Q: What chemical problem does this site on the Thermoproteaceae polymerase beta nucleotidyltransferase domain-containing protein pose?

The target sequence is MSIRWFNLEPAERERVERILAQLLTSEEKVALAFIFGSFLGGGPFRYIDVAIWLAEEGDPVDAALYAEKLAARLTKAVGIPVDVAVINFGPGWLKHRALRGKPLVVKDEVAYAALWANVIDERLGLAHHGYTQE

The starting minibinder is QITLEEYEKILDELREIFKKIFNELEKELKEEYKKNGLPPFDDGEFAFEFYVVVKKILFRLYYSLFR

Co-folded model of the target and the binder:
Amino acid sequence: MSIRWFNLEPAERERVERILAQLLTSEEKVALAFIFGSFLGGGPFRYIDVAIWLAEEGDPVDAALYAEKLAARLTKAVGIPVDVAVINFGPGWLKHRALRGKPLVVKDEVAYAALWANVIDERLGLAHHGYTQE
Amino acid sequence: QITLEEYEKILDELREIFKKIFNELEKELKEEYKKNGLPPFDDGEFAFEFYVVVKKILFRLYYSLFR
């Protein structure tokens, strides 16, 4: 795999974010979308991590195929590699990482709040389990 | 060099292959769990693990076709 690093000035980062937000908003299946990972750090990065919450997730094969088609379209649009992760059936740590990122699309405010609530509840359960399992 | 439309068409052709594998593997694992008296099969964990495997395969395919 060829490694290319990108380092964008703030205005260029904002332009990329606007393009991604516009394209992701136009995706009927995407209810929520977030940028996360090294892109947000303000320094060099190799690709842009985008998490999506699908309105109707389907099975894992359909989700993976949709994510790859979307990633290819986003990559072409911004000229920077974009990785798309479907988080609907992902583990709590992945959902939490996405939620702590930058929201690009929030079409369903109730779903957004519910996702946060579920992640918080899962973390409380893990913390309680960890105290009993040491 | 392959177009996005051609890439998406290839993905559509792979869809049925991946779905067949998913269904057959899920069935075989559930039968093995039941046969060996293992704890109940975790459908959600299997679904995510399969999703991850498919994503890895498609990632390699993408780079082989667009490079």

A: The binder's two helices must cover a largely helical surface where nonpolar patches lie among acidic and basic side chains. All structures and binding effects here are computed, with no experimental measurement behind them.

Q: What does a round with E to R at position 8 and F to M at position 22 do?

A: Binder E8 packs against target K69 and forms a salt bridge with R73; binder F22 touches target P60. The calculation strongly disfavors the pair, and no reliable pose emerges. Arginine facing basic residues may be repelled, though neither replacement is isolated.

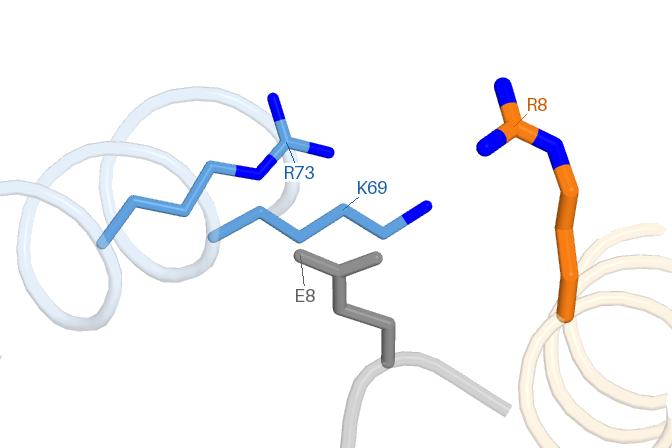
E to R at position 8, overlaid on the earlier pose near target K69 and R73, with the old side chain gray, the new orange and target residues blue. Throughout, dashed lines are the polar contacts of just the one model drawn; a bond that most other predictions lack is treated as absent in the text.

Q: What about L to A at position 4 with L to V at position 11?

A: Binder L4 lies against target A72, R73 and K76, and binder L11 against target L65, E68 and K69. This is predicted to weaken binding. The shorter side chains lose target R73 and E68 respectively, so reduced packing may contribute.

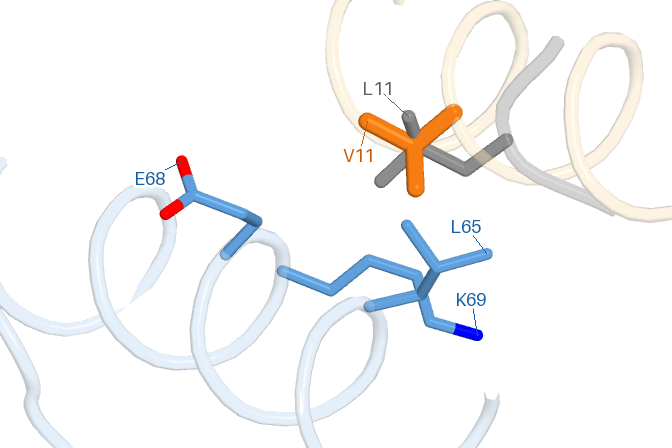
L to V at position 11, beside target L65, E68 and K69.

Q: And R to Y at position 15 with F to G at position 22?

A: Binder R15 pairs with target D62 and touches L65, while binder F22 meets target P60. The variant is inferior by the score, with an uncertain pose. Tyrosine cannot keep the salt bridge and glycine destabilizes helices; either could matter.

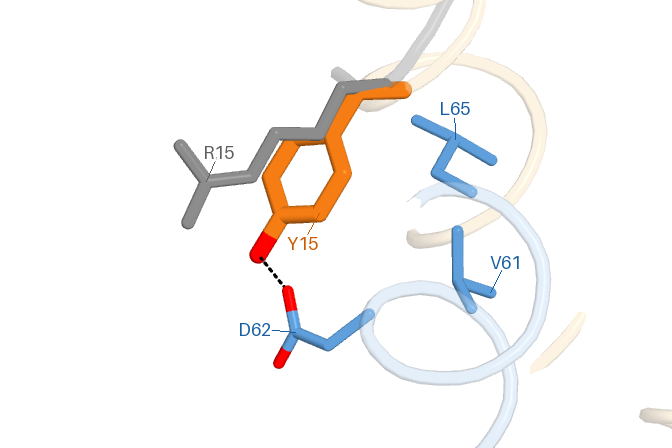
R to Y at position 15, near target V61, D62 and L65.

Q: How does D to E at position 12 fare?

A: Binder D12 forms a salt bridge with target K69. The score is essentially unchanged. Glutamate keeps the bridge, suggesting either acid serves, although binder R15 now sits near the like-charged K69. The starting design stays.

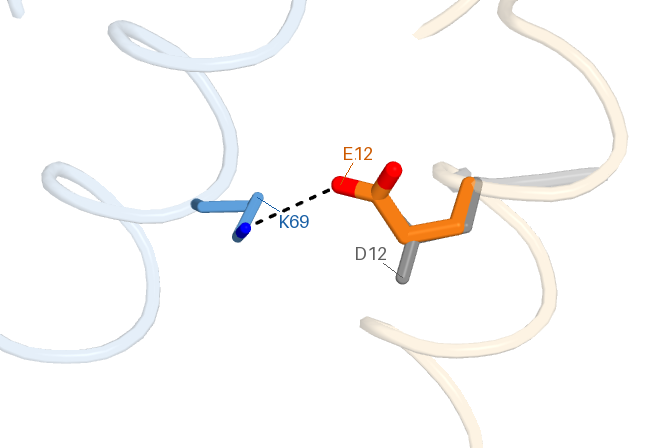
D to E at position 12, with target K69.

Q: What follows from F to N at position 18 and Y to F at position 62?

A: Binder F18 touches target V61, and binder Y62 touches target A72. The calculation disfavors this round. Binder F62 reaches target A71, A72 and T75, but N18 only grazes the target and Y51 loses its hold on target V86. A polar amide may suit the nonpolar patch poorly.

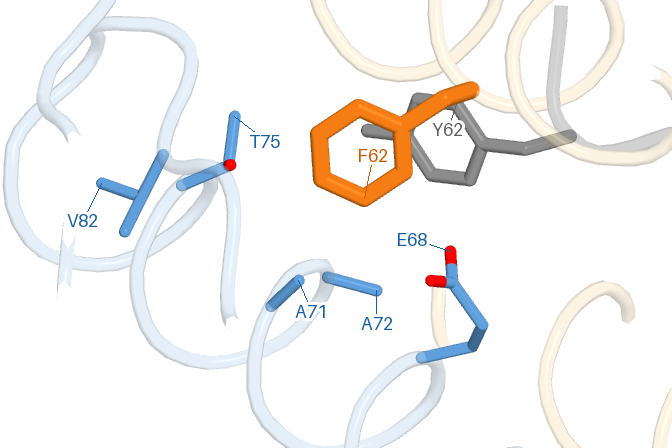
Y to F at position 62, near target A71, A72 and T75.

Q: What about D to W at position 12 with K to Y at position 55?

A: Binder D12 pairs with target K69. Binder K55 touches target A64, bridges E68 and D83, and hydrogen-bonds to the V84 backbone. Binding is predicted to weaken greatly, and no dependable pose remains. Neutral rings cannot supply those salt bridges, a plausible cause.

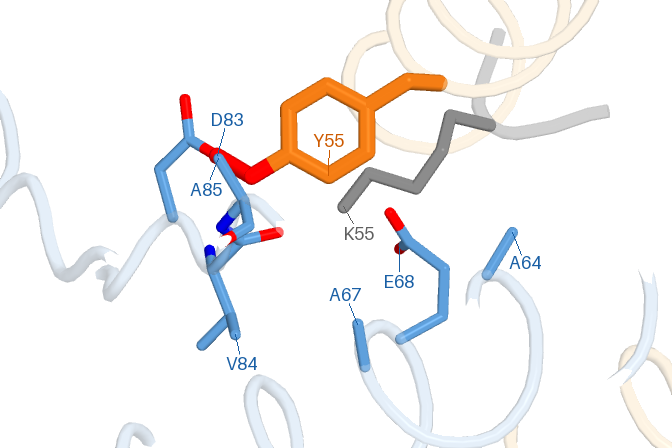
K to Y at position 55, near target E68, D83 and V84.

Q: And Y to K at position 7 with F to V at position 18?

A: Binder Y7 rests on target A72, and binder F18 on target V61. By the score, the pair is far inferior. Its placement is uncertain, perhaps because packing suffers at separate points along the first helix.

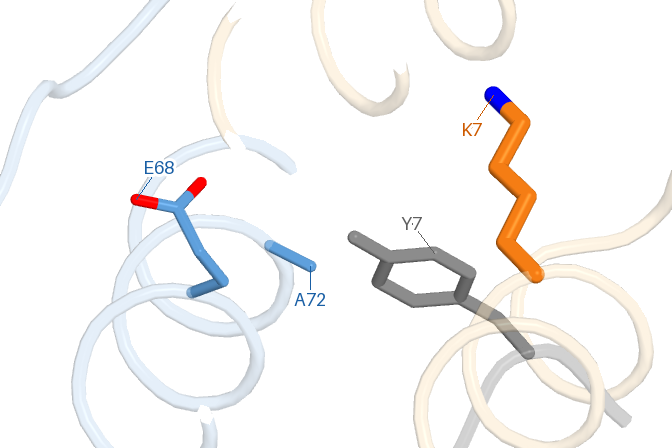
Y to K at position 7, near target E68 and A72.

Q: What does Y to K at position 7 do alone?

A: This removes the ring against target A72. The calculation disfavors it, though less severely than the pair, implying that V18 adds harm. Binder K7 finds no lasting contact and L4 loses target A72 and R73, so the ring may help seat this end.

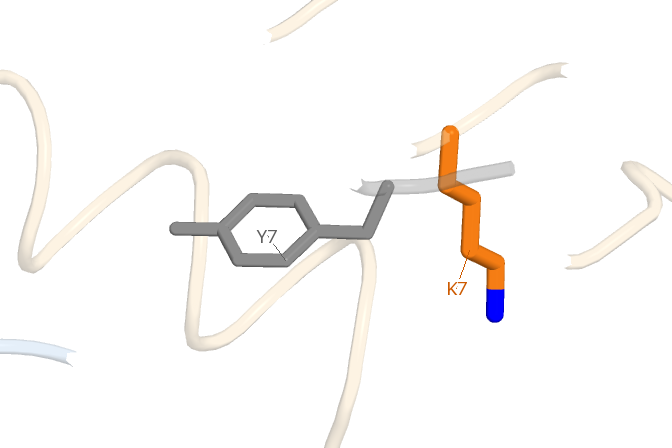
Y to K at position 7, with the old binder overlaid on the new pose and no target residue close enough to draw.

Q: How about Y to N at position 33?

A: Binder Y33, in the first helix, has no persistent target contact. The replacement is predicted to strengthen binding, giving a new best design so far. N33 also stays clear, but binder A47 gains target F89, and Y51 gains target A67 and a hydrogen bond to the V84 backbone. Other packing is lost, and any effect seems indirect.

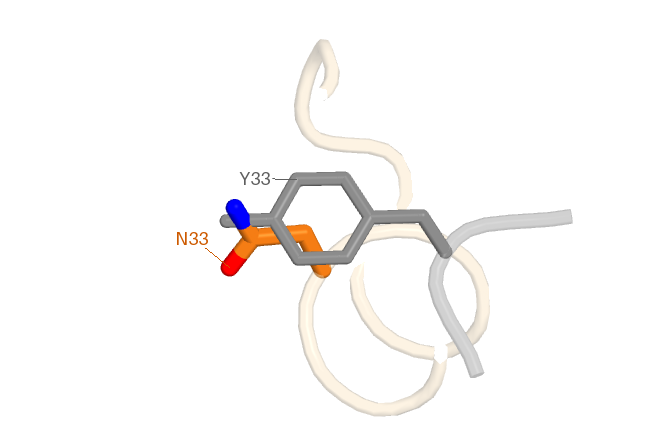
Y to N at position 33, with no target residue close enough to draw.

Q: With N33 kept, what about L to A at position 4 and D to E at position 12?

A: Binder L4 touches target A72, R73 and K76, and binder D12 pairs with target K69. The result is inferior by the score. Neither new residue holds a contact, and binder Y7 and E8 lose packing too. Since E12 was neutral earlier, losing leucine is the likelier cause.

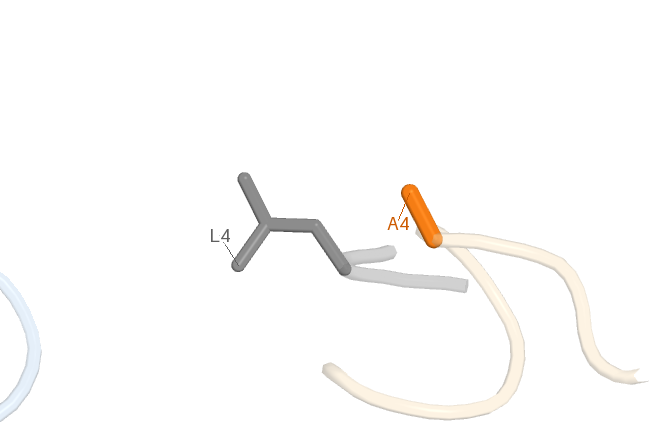
L to A at position 4, with the old binder overlaid on the new pose and no target residue close enough to draw.

Q: What comes of K to A at position 34 and F to Q at position 59?

A: Neither binder residue regularly touches the target. The calculation favors the pair, and both carry forward. Binder A34 remains uninvolved, while Q59, on the second helix, packs against target E68 and hydrogen-bonds to D83. An amide plausibly suits these acids, though A34 may also contribute.

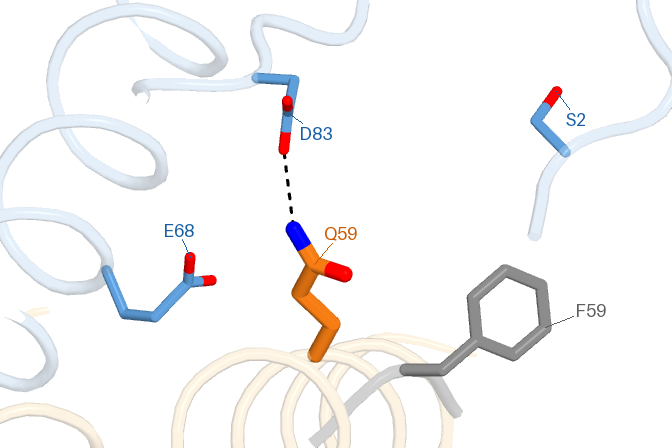
F to Q at position 59, with target S2, E68 and D83.

Q: And Y to S at position 51 with V to L at position 52?

A: Binder Y51 contacts target P60, A63, A64, V86 and F89, and hydrogen-bonds to the V86 backbone; binder V52 has no stable contact. The variant is superior by the score and becomes the best design so far. Binder S51 merely brushes target A64 and L52 stays clear, while F18, F22 and A47 gain target L65, V61 and F89 respectively. With so much lost, the contacts do not explain the gain.

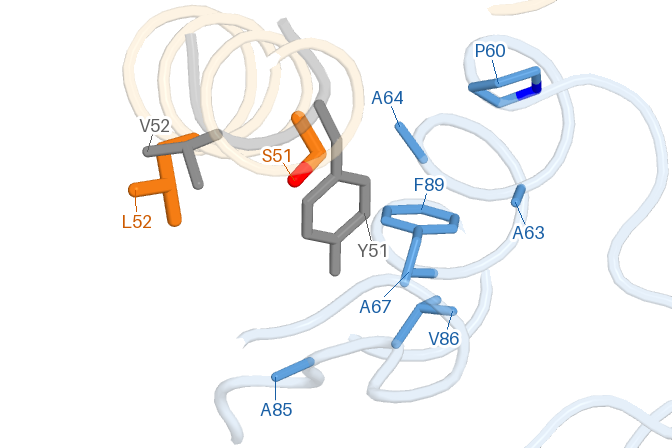
Y to S at position 51 and V to L at position 52, near target A64, V86 and F89.

Q: What about P to G at position 39 with L to M at position 58?

A: Binder P39 sits in the loop, off the interface, and binder L58 touches target E68. The calculation is indifferent, so neither is kept. Neither new residue holds a contact. Binder Y62 gains hydrogen bonds to target T75 and the V82 backbone, perhaps offsetting Q59's lost bond to target D83.

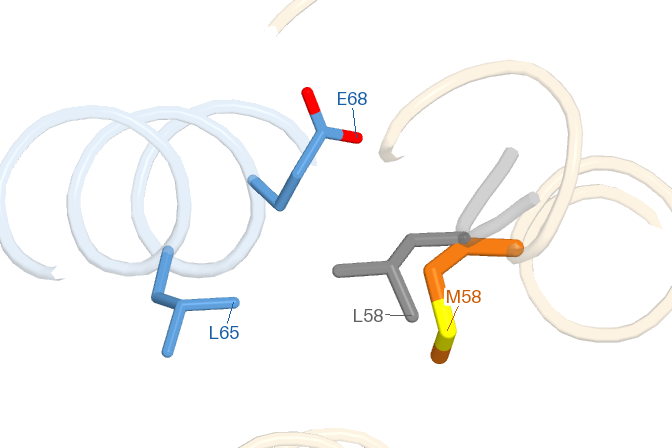
L to M at position 58, near target L65 and E68.

Q: And L to A at position 11 with L to M at position 58?

A: Binder L11 touches target L65, E68 and K69, and binder L58 touches target E68. Predicted binding hardly moves, and the best design so far stands. Binder A11 keeps only target K69, but M58 and V54 reach target L65, possibly compensating.

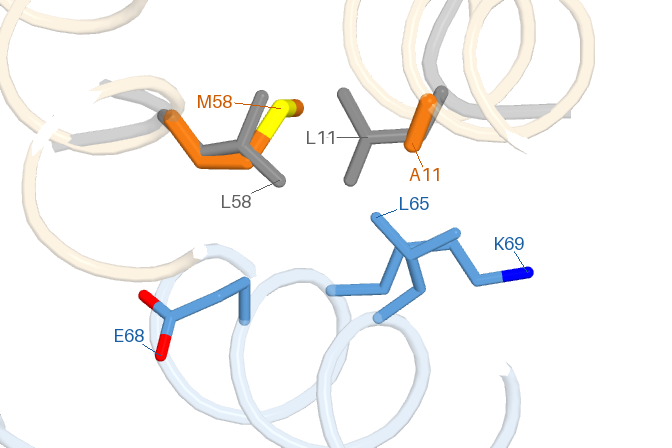
L to A at position 11 and L to M at position 58, with target L65, E68 and K69.

Q: How do F to W at position 22 and R to G at position 60 fare?

A: Binder F22 covers target P60 and V61; binder R60 makes no sustained contact. The pair is disfavored by the calculation. W22 keeps the same partners and G60 has none, so contacts offer no explanation, though glycine could loosen the second helix.

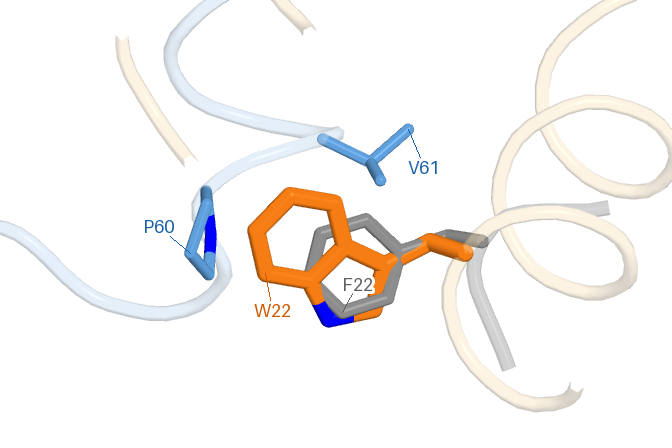
F to W at position 22, against target P60 and V61.

Q: What about E to L at position 26 with P to G at position 39?

A: Both binder residues lie outside the interface. The score stays about level, and neither is adopted. The replacements also miss the target, which probably explains the tolerance.

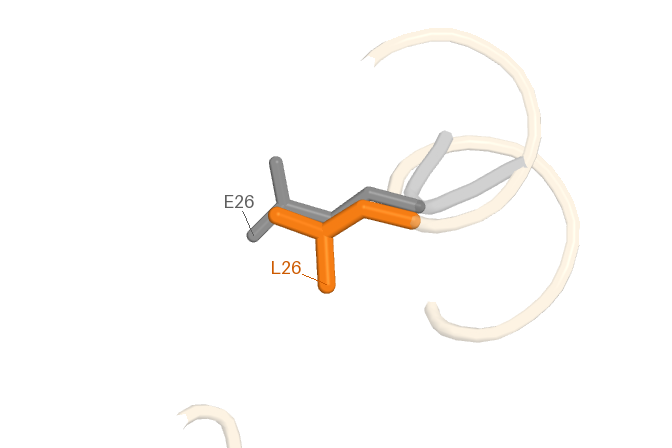
E to L at position 26, with no target residue close enough to draw.

Q: And F to W at position 22 with N to V at position 23?

A: Binder F22 meets target P60 and V61, while binder N23 has no steady partner. This round is predicted to weaken binding, although the contacts are unchanged. Both tryptophan variants fall behind, hinting at a poorer fit, but that replacement is never isolated.

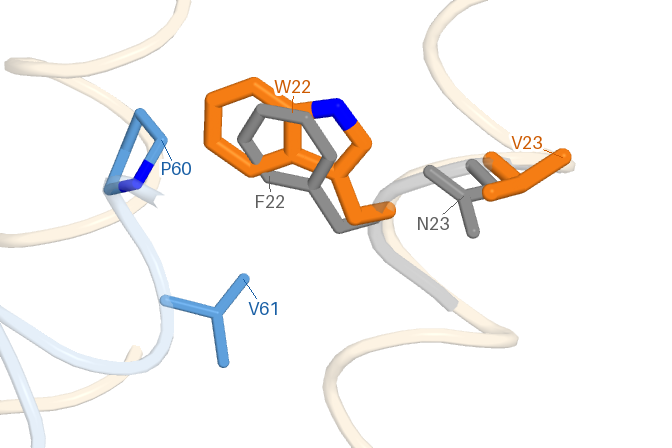
F to W at position 22 and N to V at position 23, with target P60 and V61.

Q: Which design is best overall?

A: The one carrying N33, A34, S51, L52 and Q59 is far superior to the start by the score, with a confidently predicted interface.

Its sequence is QITLEEYEKILDELREIFKKIFNELEKELKEENAKNGLPPFDDGEFAFEFSLVVKKILQRLYYSLFR

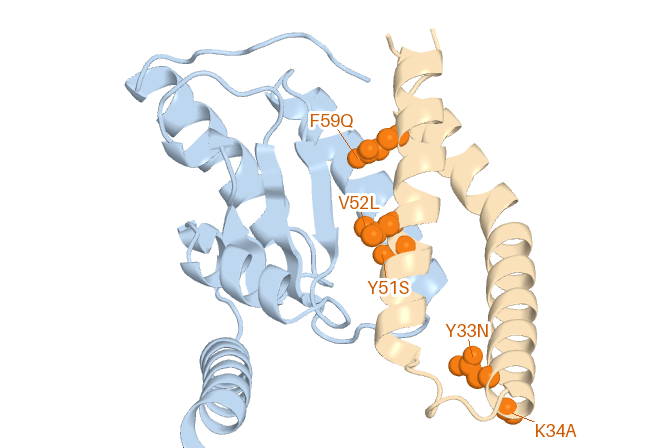
The final complex, with the target pale blue, the binder pale orange and the changed side chains as orange spheres.

Q: What does this target want from a binder?

A: The predictions favor large nonpolar or aromatic side chains at binder L4 and Y7, over target A72, and at F18 and F22, over target P60, V61 and L65. Binder F48 covers target F89 through P91 and L94, though it is never varied.

They also favor complementary charges: acids at binder positions 8 and 12 facing target R73 and K69, bases at 15 and 19 facing target D62 and D59, and K55 bridging target E68 and D83, with Q59 alongside. Binder position 51 needs no ring, and position 11 can be small when accompanied by M58.

The predictions argue against lysine at binder position 7 and, less certainly because the replacements come paired, against losing those charges, shrinking L4 or F18, or replacing F22.